# Side-chain changes in a minibinder against a cupredoxin-like protein

The target is an EfeO-type cupredoxin-like domain-containing protein from Nonomuraea.

Target sequence: MSHALHARRTARPAMGLATAAVTLAAFGGAVGAAPPAQATRTEAATITVTATEFHLALPSHHVKPGAYTFRLRNAGHAPHGLSVKGPKVSATSAVIMPGRSTTLPVRLRKGTYHLWCPVDRHRQHGMATTIKVG

Starting binder sequence: SREEELESYKSVYRKFKRQLKELEAEGDPGKAAKIKAARENLKEAKAWLKREVKEYKKAKKAAQ

Computed backbone of the complex, before any changes:
């Protein structure tokens, strides 16, 4: 569809985007020490949450404790967001329009977490679910 | 329903408008990037709302 726009090989090669900006340090012969490793939350497991009217679909409703990134994918026709509440977590993603995705990094501890869409009355229409951790 | 979807777009538009108004009222020059992002969010939400209103009116007229 539109991937010709700005898609000239710079369309996210794995090492190119952030690292290329850093490696513009000018002289190629004096790399005495590696740059500090970027702390990366993308090594956390990803839980994709698919939003439709009015449902949040999860790949699993039970996971182990640990660091996760919820990825909300708006597959519906209305704007949606993701709120998560439970042990030591109360977080809300950006609200996104149809066809977009957003992320919400969290650390999940043993217990039950409630997920819902905070837009308008979507939660009341049943756009809510849970995930158990432990 | 189409009416529920229209109300959702209205709700999001009002939320983004309020968020921008609050950021602008703070007058903090260190928040220029946040204000720019909030303006872009509001512009997008307005465009989606305008489109949804047009589709709602079309559907209502066709049902008469």
């Amino acid at each position: 569809m539109s991937h010709a726009l700005h898609a000239r090989r710079t369309a996210r090669p794995a090492m190119g985007l952030a690292t290329a900006a850093v490696t513009l340090a000018a002289f190629g012969g004096a790399v005495g020490a590696a740059p500090p490793a970027q702390a990366t939350r993308t090594e956390a497991a990803t839980i994709t949450v698919t939003a439709t009217e009015f449902h949040l679909a999860l790949p699993s409703h039970h996971v182990k404790p640990g660091a996760y990134t919820f990825r909300l994918r708006n597959a519906g026709h209305a704007p949606h967001g993701l709120s998560v509440k439970g042990p030591k977590v109360s977080a809300t993603s950006a609200v996104i329009m149809p066809g977009r995705s957003t992320t919400l990094p969290v650390r999940l501890r043993k217990g039950t977490y409630h997920l819902w869409c905070p837009v308008d009355r979507h939660r009341q229409h049943g756009m809510a679910t849970t995930i158990k951790v432990g | 329903s189409r009416e529920e979807e229209l109300e959702s777009y209205k709700s999001v538009y009002r939320k983004f408008k309020r968020q921008l108004k609050e950021l602008e009222a703070e007058g903090d020059p260190g928040k220029a990037a946040k204000i720019k992002a909030a303006r872009e969010n509001l512009k997008e939400a307005k465009a989606w709302l305008k489109r949804e209103v047009k589709e709602y009116k079309k559907a209502k007229k066709a049902a008469q």

Every structure and binding outcome here is a computed prediction, and none has been measured.

Trial 1. Putting aspartate in place of Glu5 and glycine in place of Ala45 in the binder is expected to lower affinity sharply. In the starting design, which remains the reference (the best design so far), Glu5 lies near the target's like-charged Glu53, and Ala45 grazes target Met97. The variant has no reliable binding position. Aspartate keeps the negative charge, and both new residues favor helices less, so either could be responsible.

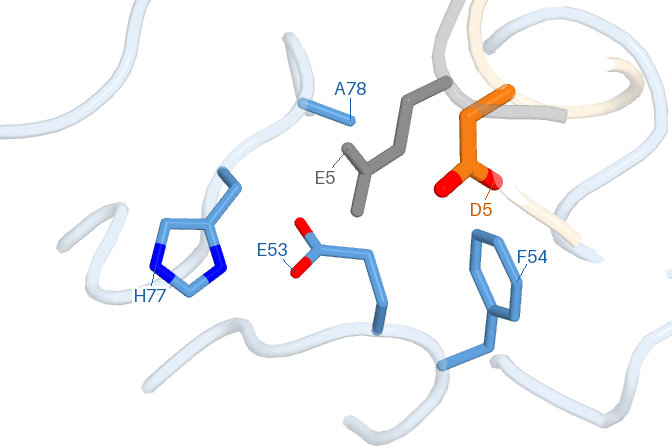
Aspartate in place of binder Glu5, overlaid on the reference pose near target Glu53 and Phe54, with the old side chain gray, the new one orange and target residues blue. In every panel, a dashed line is a polar contact in that particular model; only those that persist from model to model count as bonds in the text.

Trial 2. With tryptophan in place of Glu44, the binder is predicted to show a large loss in affinity relative to the reference. Glu44, on the second helix, rests against target Met97 and forms a salt bridge with target Arg100. A bulky, neutral ring cannot keep that charge pair, which may be why no convincing complex emerges.

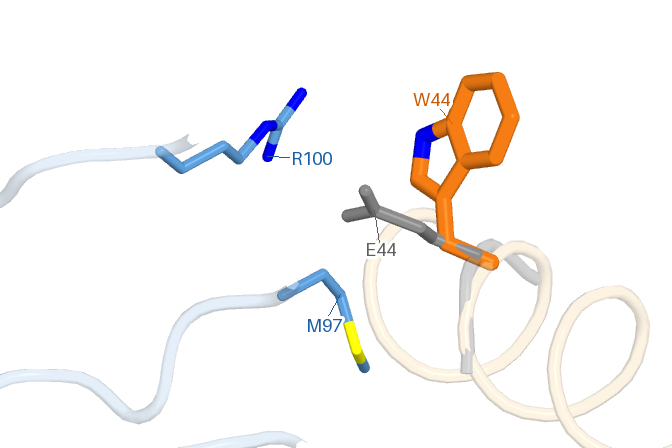
Tryptophan in place of binder Glu44, overlaid on the reference pose beside target Met97 and Arg100.

Trial 3. Once the binder has lysine in place of Ser11, the modelled interaction is badly undermined. Ser11, on the first helix, sits against target Asp120, where a positive charge might seem welcome. Yet the variant cannot be placed with confidence, and the contacts do not explain why.

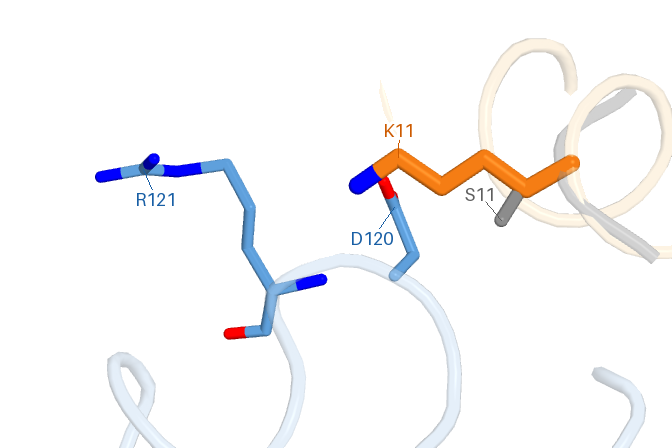
Lysine in place of binder Ser11, overlaid on the reference pose near target Asp120 and Arg121.

Trial 4. Lysine in place of the binder's Ala45 is likely a major setback, leaving the predicted complex uncertain. Alanine only brushes target Met97, and a long, charged side chain may be hard to accommodate beside that nonpolar residue.

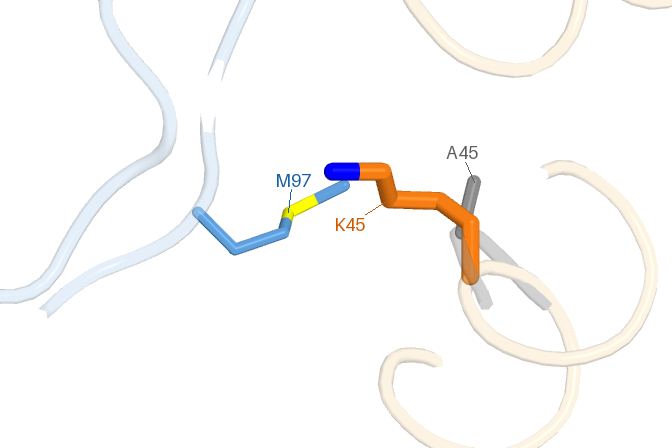
Lysine in place of binder Ala45, overlaid on the reference pose beside target Met97.

Trial 5. Leucine in place of Glu7 and alanine in place of Ser8 in the binder are expected to reduce affinity greatly. Glu7 hardly reaches target Asp120, whereas Ser8 lies against target Pro79 and hydrogen-bonds to His122. Losing the serine hydroxyl could explain why the binder no longer settles, though neither change is tested alone.

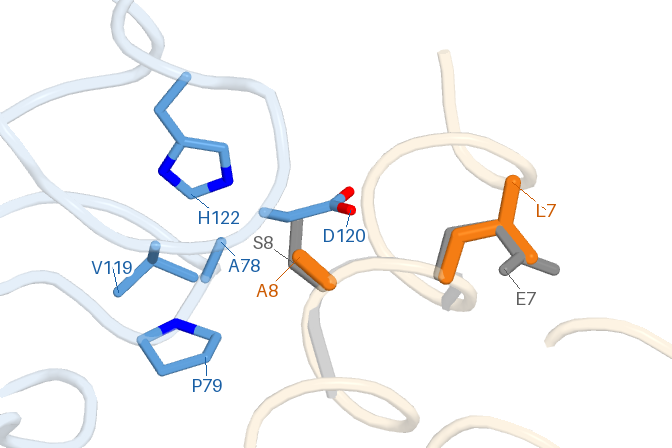
Alanine in place of binder Ser8 and leucine in place of Glu7, overlaid on the reference pose near target Pro79, Asp120 and His122.

Trial 6. After receiving lysine in place of Glu7, leucine in place of Ser8, tryptophan in place of Val12 and tyrosine in place of Ala45, the binder shows a steep loss in predicted affinity. Val12 nestles among the target's Pro79, Val95 and Val119. Enlarging it along with positions 8 and 45 may crowd the interface, but there is no trustworthy structure to confirm this.

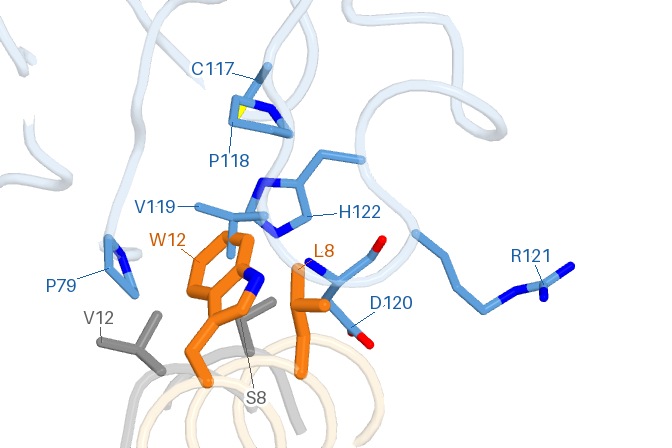
Tryptophan in place of binder Val12 and leucine in place of Ser8, overlaid on the reference pose near target Pro79, Val119 and His122.

Trial 7. Once the binder carries arginine in place of Ser11 and methionine in place of Trp48, the computed interaction is severely weakened and its geometry unclear. Trp48 covers target Met97 and Pro98, and flexible methionine may substitute poorly for its broad ring. Arginine, which resembles the lysine of trial 3, could also contribute.

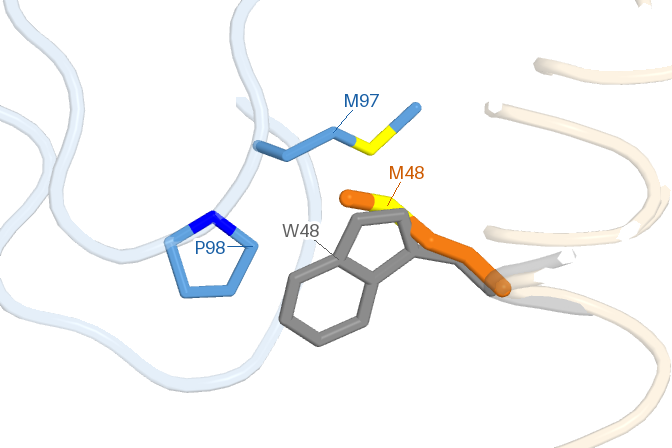
Methionine in place of binder Trp48, overlaid on the reference pose beside target Met97 and Pro98.

Trial 8. Alanine in place of the binder's Val12, with leucine in place of Glu44, is likely a large step backward. No dependable complex is predicted. Alanine offers less surface to the target's nonpolar patch around Val95, and leucine cannot pair with target Arg100, so both helices may lose their hold.

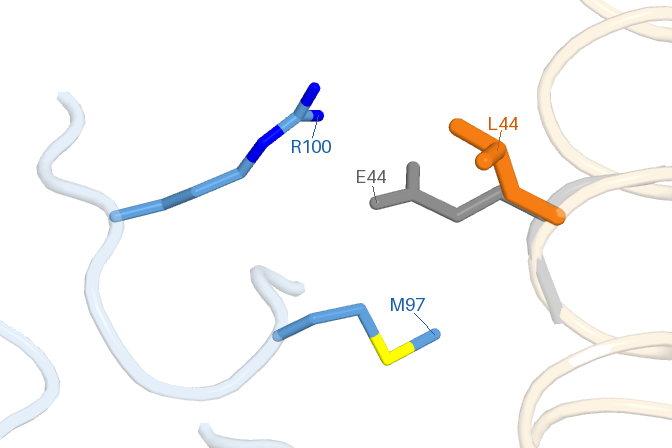
Leucine in place of binder Glu44, overlaid on the reference pose beside target Met97 and Arg100.

Trial 9. Threonine in place of both Glu5 and Ser8, alanine in place of Glu44 and glycine in place of Trp48 are expected to cut the binder's affinity drastically. Its placement becomes uncertain, plausibly because two side chains that meet target Met97 are stripped back, although the four effects cannot be separated. The starting design is still the reference.

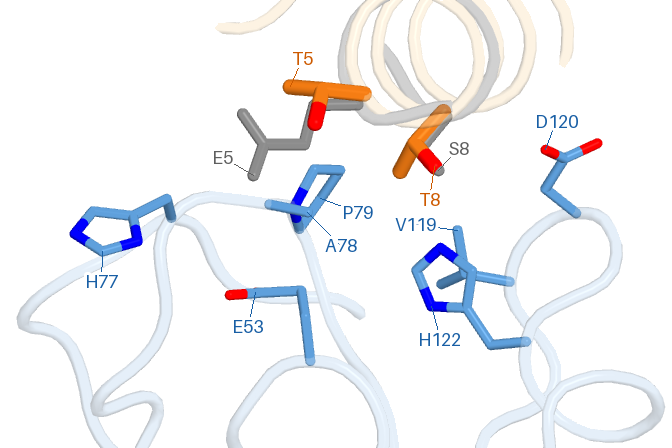
Threonine in place of binder Ser8 and Glu5, overlaid on the reference pose near target Glu53, Pro79 and His122.

Trial 10. With lysine in place of Ser11, methionine in place of Phe16, aspartate in place of Glu40 and phenylalanine in place of Tyr56, the binder is predicted to gain affinity. All four changes enter the new reference, which sits differently on the target. Phe16 only skims target Val95 and Met97, whereas Met16 settles against Val95, perhaps helped by its flexibility. Positions 40 and 56 make no lasting contact before or after. Lys11 makes none either, so the new pose may accommodate a change that fares badly alone. No single change can take the credit.

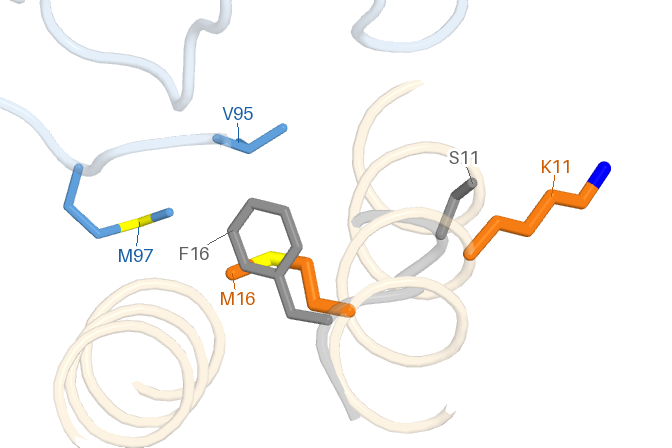
Methionine in place of binder Phe16 and lysine in place of Ser11, with the old binder overlaid on the new pose and target Val95 and Met97 drawn.

Trial 11. Once the binder takes glycine in place of Glu5, tryptophan in place of Glu44, threonine in place of Ala59 and histidine in place of Ala62, the modelled interaction is heavily undermined, with no clear pose. Of the four original residues, only Glu44 consistently touches the target, at Met97 and Arg100. Its lost salt bridge is a natural suspect, as in trial 2, though glycine may also loosen the first helix.

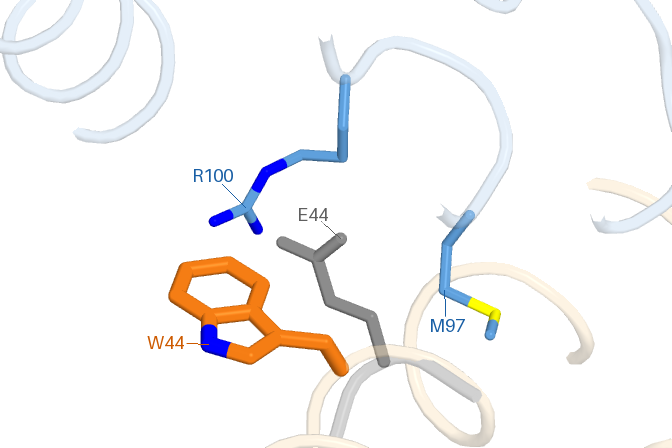
Tryptophan in place of binder Glu44, with target Met97 and Arg100.

Trial 12. Tryptophan in place of the binder's Glu4, with arginine in place of Lys36, is likely a wash, and neither is kept. Glu4 grazes target Arg121, while neither new side chain holds a contact. As the binder shifts, its Asn41 gains a hydrogen bond to the backbone of target Met97 and its Trp48 leaves target Pro98, possibly an even trade.

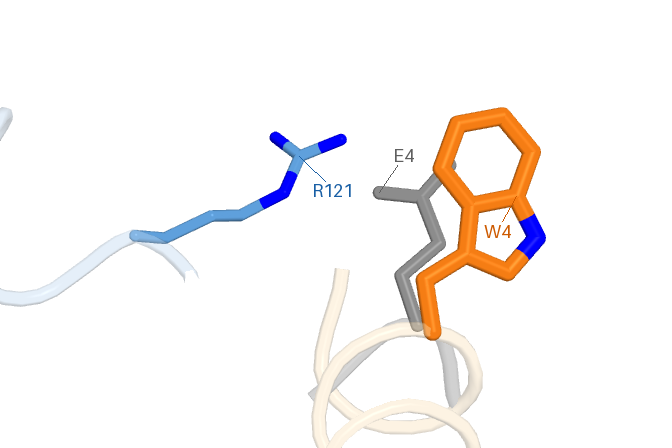
Tryptophan in place of binder Glu4, with target Arg121.

Trial 13. Glutamate in place of Arg2 and glutamine in place of Glu55 in the binder are expected to leave affinity about intact. Neither position engages the target steadily, before or after. A shift brings binder Glu5 against target Arg121 without evident benefit, and the reference stands.

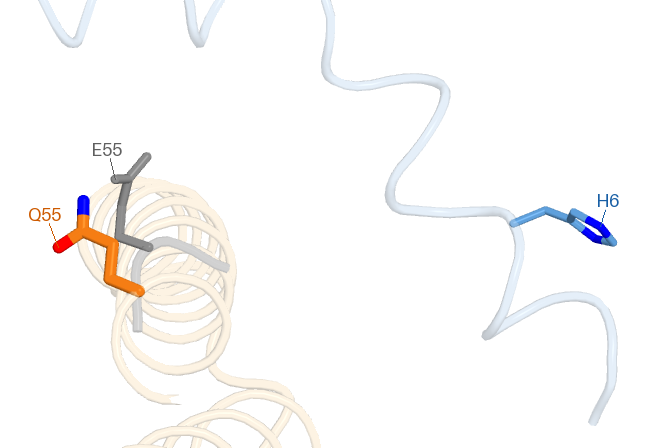
Glutamine in place of binder Glu55, with target His6.

Trial 14. After taking glutamine in place of Arg2 and lysine in place of Glu52, the binder shows a large gain in predicted affinity and becomes the reference. Neither position has a stable target contact in either design, so the effect is presumably indirect. The binder shifts, and its Asn41 gains a hydrogen bond to the backbone of target Met97 and leans on Arg100, while its Trp48 leaves target Pro98. Trial 12 shows much the same exchange without a gain, so these contacts are at best a partial explanation.

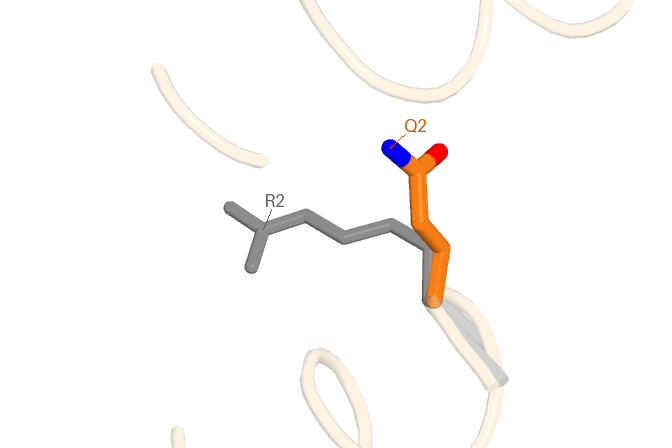
Glutamine in place of binder Arg2, with the old binder overlaid on the new pose and no target residue near enough to draw.

Trial 15. Once the binder has glutamine in place of Ser1, valine in place of Tyr9 and phenylalanine in place of both Asn41 and Ala45, the predicted interaction is greatly weakened. In the reference, Tyr9 lies against target Pro79 and Val119 and hydrogen-bonds to His122. Binder Asn41 bonds to the target backbone at Val95 and Met97, and binder Ala45 also meets that methionine. The new side chains at 9 and 41 cannot make those bonds, and the added rings may crowd the surface, which could explain the lack of a credible complex.

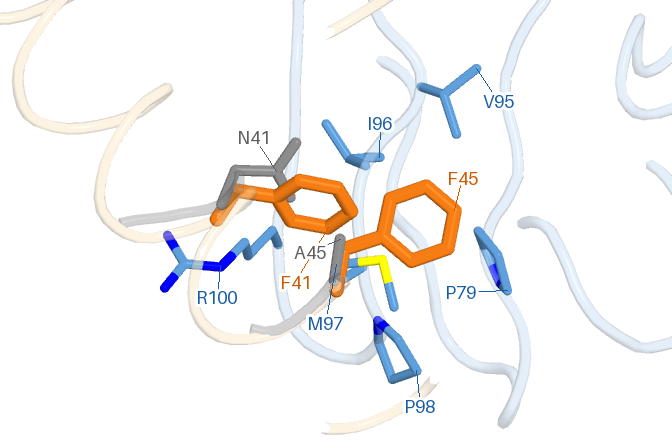
Phenylalanine in place of binder Asn41 and Ala45, overlaid on the reference pose near target Val95, Met97 and Arg100.

Trial 16. Glutamate in place of both Ser1 and Met16 is likely a serious setback, leaving the binder's modelled position unresolved. Ser1 merely brushes target Arg121, but Met16 rests on target Val95. Setting a charge against that nonpolar side chain seems the more probable cause.

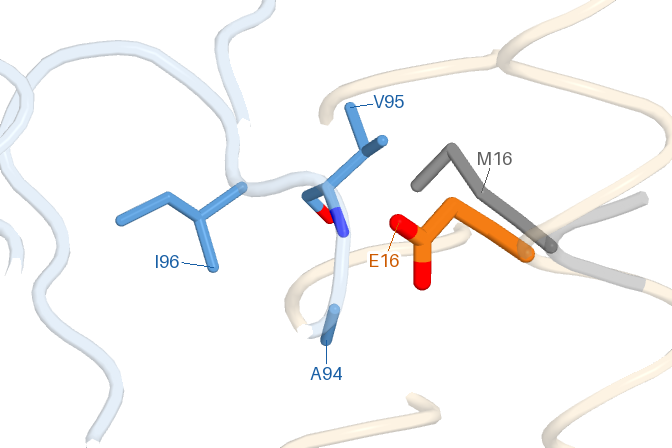
Glutamate in place of binder Met16, overlaid on the reference pose near target Ala94, Val95 and Ile96.

Trial 17. Glutamine in place of Glu22 and glutamate in place of Asp40 in the binder are expected to leave affinity essentially unchanged, and neither is carried forward. Position 22 has no steady contact. The longer Glu40 forms a salt bridge with target Arg100, which Asp40 scarcely reaches. It may add little because binder Glu44 already pairs with that arginine.

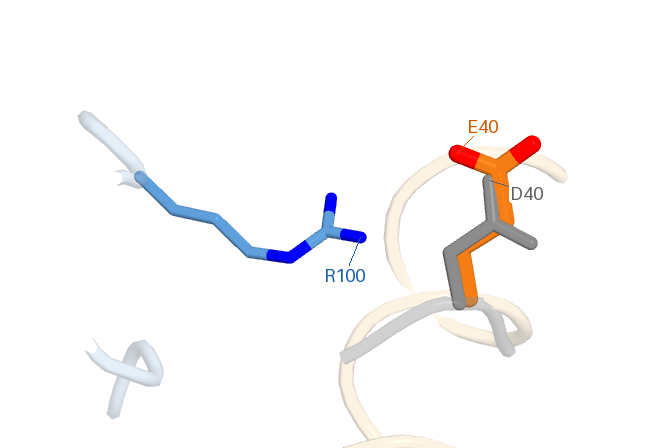
Glutamate in place of binder Asp40, with target Arg100.

Trial 18. With methionine in place of Glu5, the binder is predicted to gain affinity over the reference, and the change is kept. Glu5 only grazes target Arg121, whereas Met5 fits against the target's Phe54, Arg121 and His122. A flexible, nonpolar side chain probably suits those rings and the arginine's carbon stem. Elsewhere, binder Glu4 closes on target Arg121, binder Lys11 forms a salt bridge with target Asp120, and binder Asn41 loses contact with target Ile96.

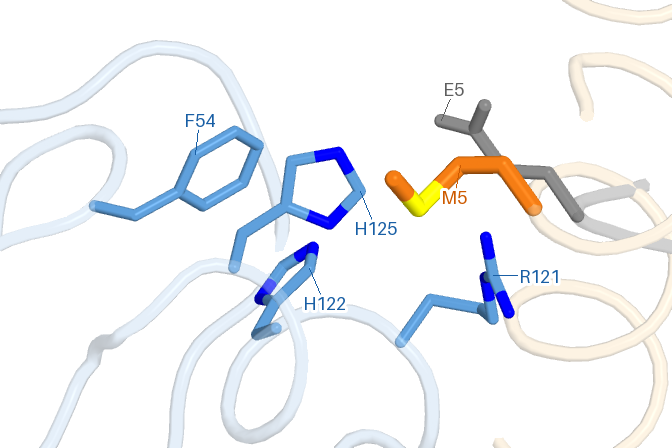
Methionine in place of binder Glu5, with target Phe54, Arg121, His122 and His125.

The best design overall combines the changes of trials 10, 14 and 18, and is predicted to bind far better than the start, with a confidently modelled interface.

Final binder sequence: SQEEMLESYKKVYRKMKRQLKELEAEGDPGKAAKIKAARDNLKEAKAWLKRKVKEFKKAKKAAQ

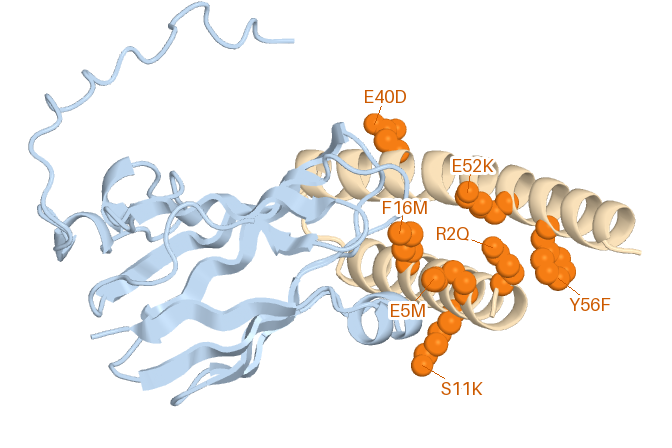
The whole final complex, with the target pale blue, the binder pale orange and side chains that differ from the start as orange spheres.

On the binder's first helix, the predictions favor a largely nonpolar face: methionine at 5 against target Phe54 and His122, valine at 12 against target Val95 and Val119, and methionine at 16 against target Val95. Tyrosine at 9 supplies a ring for target Pro79 and a hydrogen bond to His122. Alongside, binder Glu4 and Lys11 complement the charges of target Arg121 and Asp120, though that lysine is tolerated only in company with other changes.

On the second helix, they favor surrounding target Met97: asparagine at 41 to bond with its backbone, glutamate at 44 to pair with nearby Arg100, a small alanine at 45, and tryptophan at 48, which also hydrogen-bonds to the backbone of target His77. Binder Gln2 and Lys52 are favored as a pair despite lacking steady contacts. The predictions argue most directly against tryptophan at 44 and lysine at 45. With less certainty, since those changes come in groups, they also discourage a charge at 16, resizing Val12, and giving up Tyr9, Asn41 or Trp48.